Reshaping a nanobody against L-fuculose phosphate aldolase

A phenylalanine juts from a helix near the C-terminus of L-fuculose phosphate aldolase from Bacillota, and a 120-residue nanobody gathers side chains from its framework and all three CDR loops around it. Every structure and outcome described here comes from a computational model, so each is plausible but untested by experiment.

Target sequence: MEMLLLKVKQMVVEYGEKIVKEGLVVATWGNLSARNCKDDVFVITPSGMNYTMLEPDDIVEVDLEGRPLTLNRKPSVETPLHAAIYRARPDVRAIIHTHSTNASACAAARVEIPCIMEDMAAMVGGPVKVAKYAPSGSQELAKNAVEALGDRNAVLLANHGVVAVGRDLAEAFKVCLVVEKSAEIFLKSKIAGNPVPLTEGEVKFIRDFYLNSYGQR

Starting nanobody: QVQLVETGGGLVQAGGSLRLSCAASGNYFRIETMGWFRQAPGKQRELVAAIARDGRTEYADSVKGRFTISRDNTKGSVYLQMNSLKPEDTAVYYCAALEPLEGGPFNLYWGRGTQVTVSS

This is the structural model for those sequences.
């Protein structure tokens, strides 16, 4: 049990470094969380720490109400957001919140990212919708994010950033990359012409394939 | 590469039946999911039915109870039995298939389509 939580914390540290390397965060403003076989506990990055300096002992254990179970560090201010998603989505075992540039541009414009790419259909399952504005750390933001997320794997937070989810950190990280790429392509496609989204049926066909038949499960 | 060829379309009276067939050729053993889409004039192409390699199926609400999808994995074939046809079922029907690629994206294959016309 202790060794299994240590491995989850090690993965959070590893993916914290990956999101910095990929330029998905500004300063220390992102956060990551994951849970393993226990649905009533997750581990989350601490508030205000440099991700390249994190060690597993810095990662905070919290319950599904967002209450810290360890006293090592103060958890991310966005802990209520992560907790609410885990409560609403039993299938989600990892959450990454980033401020990546093109996705954040769509969040600032309060414009959803339509499902214009096949890898987005697989990885996200539909458009990346915009959650209504609310202050960071609030229960209102958490509620708005869950509503806009739905059964998809990504959501924009109005004037704030983006949240990606997955069945593990590797999948959530790939969602981050796909959403950022898709946001850039979307913005550029509007300059080049008129983006043409996949139909709902095409998205469902690809998404169901991905969830049940394809890849690293 | 995989090619998909649909057969079995045609003209049928309302209340009648048709069976569509789709044959895959080429390297089709890696196809995991097959399905049928349709597109009526002036409408978006919609998913009608899908079937996974393990036999799990999905149907559009408008066709549940009337249409049955099946597949033969050894032949790389998928079938759509369409019963109790209505004029609203008039469309071009397309076979589709999804092939996973190791470590990466997938391939989505489309057939050329077959016309189904249901007269009142």
């Amino acid at each position: 049990m202790e060794m299994l939580l240590l491995k989850v914390k090690q993965m959070v540290v590893e993916y914290g470094e990956k999101i910095v390397k990929e330029g998905l965060v500004v300063a220390t403003w992102g956060n990551l969380s994951a849970r393993n076989c226990k649905d009533d506990v997750f581990v989350i990055t601490p508030s205000g720490m440099n991700y390249t300096m994190l060690e597993p002992d810095d990662i905070v254990e919290v319950d599904l109400e967002g209450r810290p179970l360890t006293l090592n560090r103060k958890p991310s201010v966005e802990t209520p957001l992560h907790a609410a998603i885990y409560r609403a989505r039993p299938d989600v075992r990892a959450i990454i919140h980033t401020h990546s540039t093109n996705a954040s541009a769509c969040a600032a414009a309060r414009v959803e990212i339509p499902c214009i790419m096949e890898d987005m259909a697989a990885m996200v399952g539909g458009p990346v919708k915009v959650a209504k504005y609310a202050p960071s750390g609030s229960q209102e933001l958490a509620k708005n994010a869950v509503e806009a997320l739905g059964d998809r794997n990504a959501v924009l937070l109005a004037n704030h950033g983006v949240v990606a989810v997955g069945r593990d950190l590797a999948e959530a990280f790939k969602v981050c990359l796909v959403v950022e790429k898709s946001a850039e392509i979307f913005l550029k496609s509007k300059i080049a012409g008129n983006p043409v989204p996949l139909t709902e049926g095409e998205v469902k066909f690809i998404r169901d394939f991905y969830l049940n038949s394809y890849g690293q499960r | 590469q995989v090619q998909l060829v649909e057969t079995g379309g045609g003209l049928v009276q309302a209340g009648g039946s048709l069976r569509l067939s789709c044959a895959a050729s080429g390297n089709y053993f890696r196809i995991e999911t097959m399905g049928w889409f349709r597109q009526a004039p002036g409408k978006q192409r919609e998913l009608v039915a899908a079937i996974a390699r393990d036999g799990r199926t999905e149907y559009a609400d408008s066709v549940k109870g009337r249409f049955t999808i099946s597949r033969d994995n050894t032949k790389g074939s998928v079938y759509l039995q369409m019963n109790s046809l209505k004029p609203e079922d008039t469309a071009v029907y397309y076979c589709a298939a999804l092939e996973p690629l190791e470590g990466g994206p997938f391939n989505l294959y489309w057939g050329r389509g077959t016309q189904v016309t249901v007269s009142s």

Numbering runs sequentially along each chain, with no antibody scheme applied. The target's phenylalanine is F205, and its neighbours I206 and F209 extend the hydrophobic patch, with the charged E202, K204 and D208 alongside. Each mutant is made from and compared with the template, meaning the best design so far, which at first is the starting nanobody.

Q: Binder E32, in CDR1, lies against target F209 and S213. What does E32→P do?

A: The mutant is a poorer predicted binder. Proline keeps no consistent contact with the target. Its ring has less reach than glutamate and restricts the backbone, either of which may draw this part of the loop away.

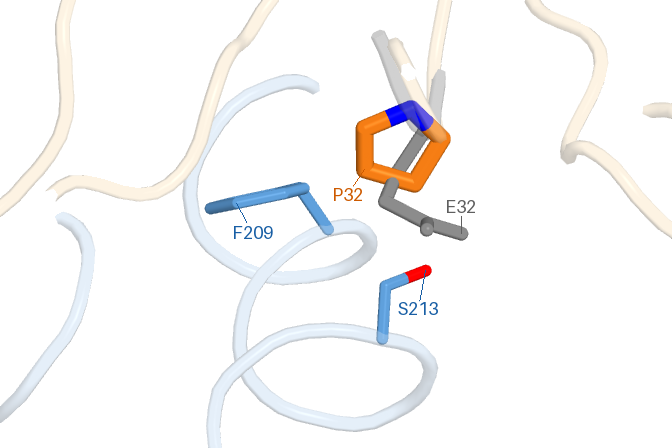
E32→P near target F209 and S213, with the old side chain gray, the new one orange and target residues blue. Each close-up shows one of several predicted models, with close polar atoms joined by dashes; the text follows the consensus of the predictions, so the two can differ.

Q: Binder A96, at the base of CDR3, touches target F205. How does A96→W fare?

A: It is predicted to bind far more weakly. The model cannot place this mutant reliably, so its contacts are unknown. A likely explanation is that the space beside F205 accepts a methyl group but has no room for an indole ring.

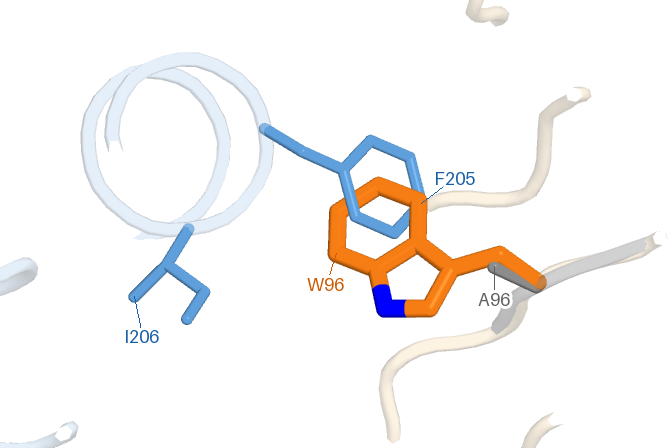
A96→W laid onto the template's pose, with target F205 and I206.

Q: Binder L98, in CDR3, nestles among target F205, I206 and F209. What follows from L98→N?

A: The calculation disfavors it, and no dependable binding arrangement emerges. Asparagine branches much as leucine does, but its amide probably gives up water here without finding hydrogen-bond partners among the hydrophobic side chains.

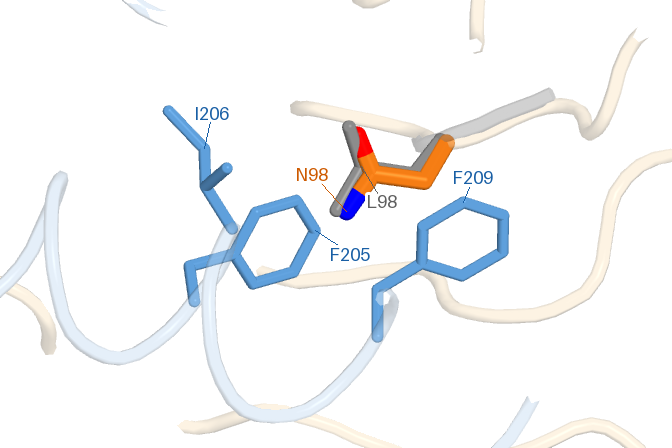
L98→N beside target F205, I206 and F209.

Q: Binder E58, in CDR2, forms a salt bridge with target K204 and sits near the like charge of target D208. What is the effect of E58→D?

A: This mutant is predicted to bind more tightly and becomes the template. Aspartate keeps both the salt bridge and the unfavorable neighbour, so the contacts do not explain the gain. Perhaps the shorter side chain loses less freedom when it pairs with the lysine.

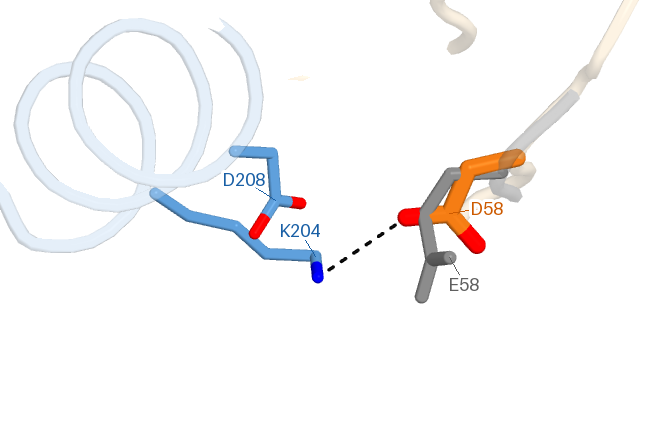
E58→D with target K204 and D208.

Q: In this template, binder P100 of CDR3 rests on target F209. How does P100→V compare?

A: Valine makes a poorer predicted binder, so proline stays. The new side chain touches both F209 and Y214 of the target, which shows that an added contact need not help. Proline's rigidity may matter more, by holding the loop in shape.

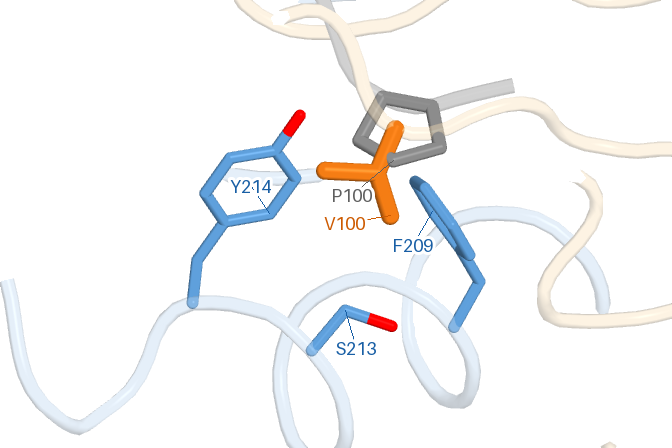
P100→V among target F209, S213 and Y214.

Q: Binder L98 still meets target F205, I206 and F209. What happens with L98→T?

A: Predicted binding is weaker. Threonine reaches the two phenylalanines but loses I206. Being shorter and partly polar, it probably fills this hydrophobic space less well than leucine.

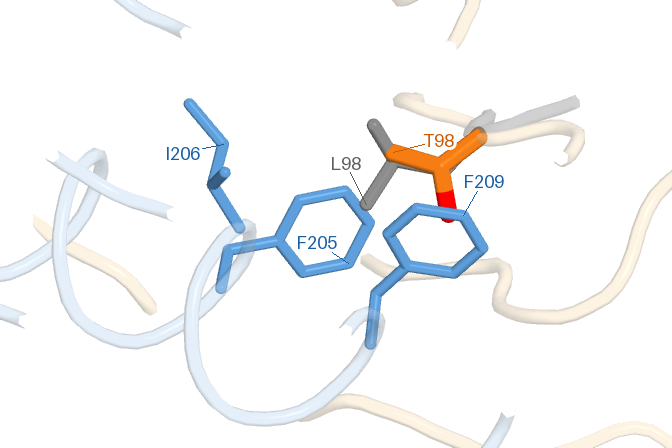
L98→T against target F205, I206 and F209.

Q: Binder E32 now contacts only target F209. What comes of E32→A?

A: The replacement is disfavored by the calculation. Alanine still touches F209, and elsewhere binder G104 gains a backbone hydrogen bond to target Y214. These contacts leave the decline unexplained, though glutamate's length or charge may contribute something they do not capture.

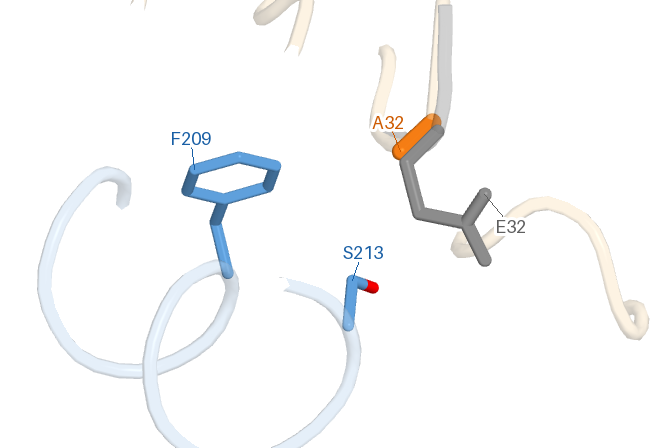
E32→A near target F209 and S213.

Q: How does L98→Q affect the binder, given that the leucine lies against target F205, I206 and F209?

A: The result is a far poorer predicted binder. Glutamine keeps F205 and F209 but misses I206, and binder T33 loses its own contact with F209. A polar amide seems to suit this patch badly, and it may also unsettle the neighbouring packing.

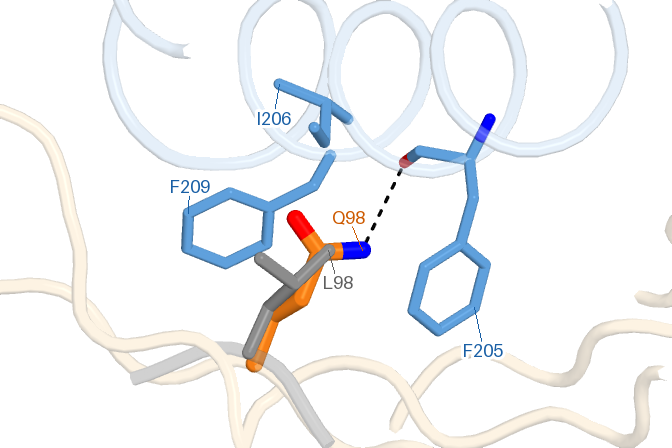
L98→Q with target F205, I206 and F209.

Q: Binder A97, in CDR3, only grazes target F205. What does A97→W bring?

A: The calculation strongly disfavors it. Despite its size, tryptophan makes no lasting contact with the target. Side chains alternate direction along a strand, so this one probably points away from the face that binder A96 and L98 present, and its bulk may disturb the nanobody's own loops.

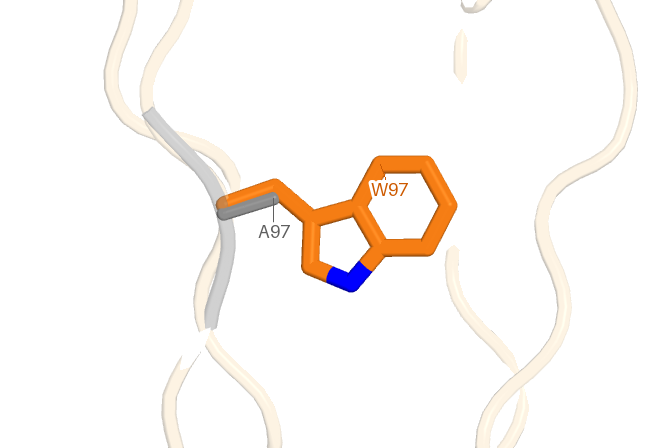
A97→W, with no target residue close enough to be drawn.

Q: Binder E32 leans on target F209. How does E32→S turn out?

A: It is predicted to bind more weakly. Serine holds on to F209 and adds a hydrogen bond to target S213. Such a bond may be worth little where water competes for both partners, and it apparently does not make up for losing glutamate.

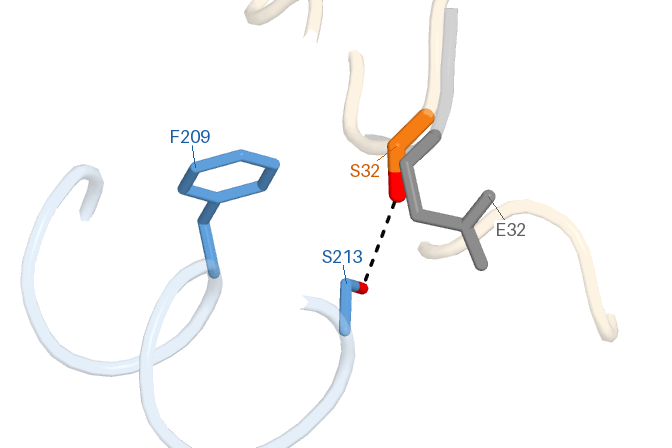
E32→S beside target F209 and S213.

Q: Binder F106, in CDR3, spans target E118, A122, I206 and F209. What is the result of F106→N?

A: Binding is predicted to be much weaker, and the model settles on no trustworthy placement for the mutant. The phenyl ring links two separate stretches of the target chain, a job that a small polar amide is unlikely to do.

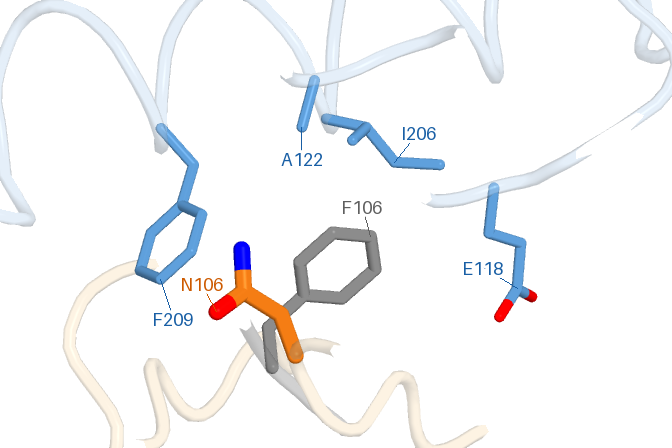
F106→N laid onto the template's pose, with target E118, A122, I206 and F209.

Q: Binder G104, in CDR3, has no persistent target contact in the template. What does G104→F change?

A: The mutant is a better predicted binder and becomes the template, carrying D58 with it. The new ring lies against target D119, A122, M123 and Y210, while binder W110 loses contact with target E202. Covering a partly hydrophobic surface beyond glycine's reach probably outweighs that loss.

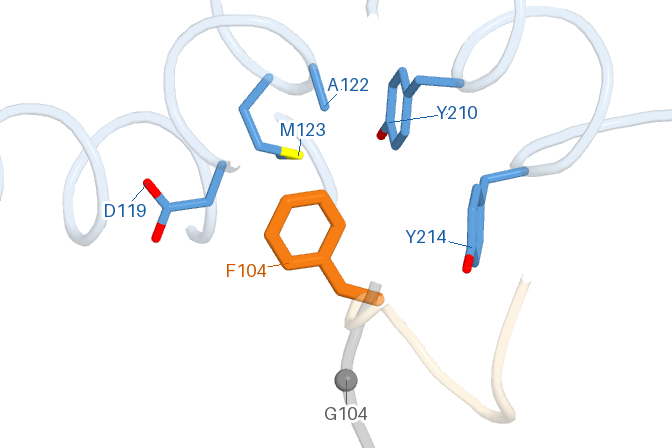
G104→F, with the old binder laid onto the new pose, near target D119, A122, M123, Y210 and Y214.

Q: Binder A50, in CDR2, sits against target F205. Where does A50→L lead?

A: It leads to weaker predicted binding. Leucine touches target F205 and D208, binder R56 gains a salt bridge with D208, and a backbone hydrogen bond to target Y214 passes from binder L101 to G103. Binder F106 also loses target A122. Such scattered changes suggest that the extra bulk nudges the nanobody out of its earlier fit.

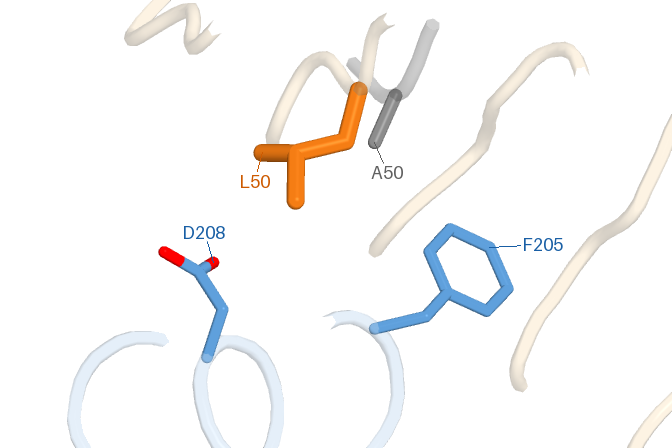
A50→L with target F205 and D208.

Q: With F104 in place, binder E32 still touches target F209. How does E32→F do?

A: This is a poorer predicted binder. The ring finds no stable contact, even with the aromatic F209 nearby. Binder W110 regains target E202, but binder P100 loses target Y214. Position 32 may be too exposed, or poorly angled, for a large hydrophobic group to help.

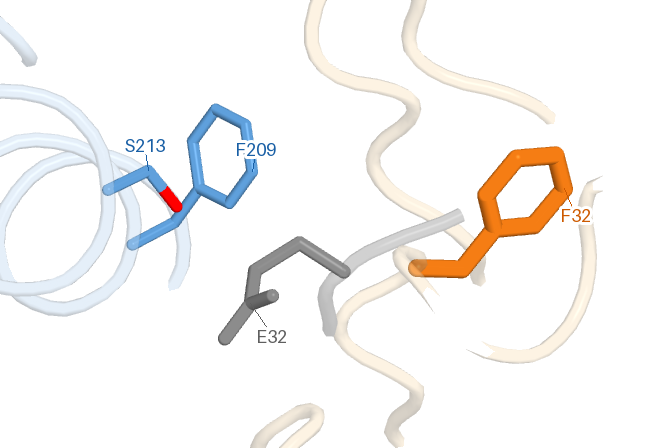
E32→F near target F209 and S213.

Q: Binder F104 covers target D119, A122, M123 and Y210. What happens with F104→D?

A: The mutant is heavily disfavored by the calculation. Aspartate leaves those partners and forms a salt bridge with target K174, while binder W110 regains target E202. The carboxylate is probably repelled by D119 and cannot replace the ring's hydrophobic packing, so the new ion pair appears to be a poor trade.

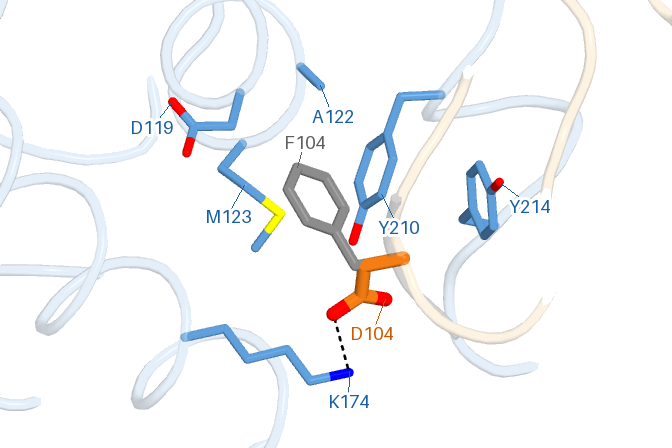
F104→D with target D119, A122, M123, K174, Y210 and Y214.

The best design overall is E58→D + G104→F. It is a far better predicted binder than the starting nanobody, although confidence in its modelled interface is only moderate.

Final nanobody: QVQLVETGGGLVQAGGSLRLSCAASGNYFRIETMGWFRQAPGKQRELVAAIARDGRTDYADSVKGRFTISRDNTKGSVYLQMNSLKPEDTAVYYCAALEPLEGFPFNLYWGRGTQVTVSS

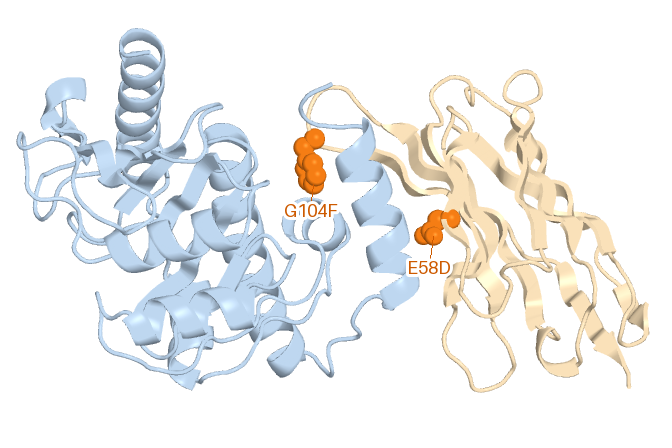
The whole final complex, with the target pale blue, the binder pale orange and the replaced side chains, D58 and F104, as orange spheres.

Against this target, the predictions favor a closely fitted hydrophobic core supplied largely by CDR3. Binder L98 covers target F205, I206 and F209, and F106 joins that helix to target E118 and A122. An aromatic ring at binder position 104 extends the core toward target M123 and Y210. Every polar replacement tried at these three positions lowers predicted binding. Binder T33, F37 and L108 also surround F205, though no mutant tests them.

Around the core, the calculation prefers alanine to the bulkier residues tried at binder positions 50, 96 and 97, proline to valine at 100, and glutamate to every alternative tried at 32. At the charged rim it favors aspartate over glutamate at 58, paired with target K204, while the untested binder R45 pairs with target E202. The predictions argue against crowding the small positions, putting polar groups into the hydrophobic core, and assuming that a new hydrogen bond or salt bridge will repay the packing lost to make it.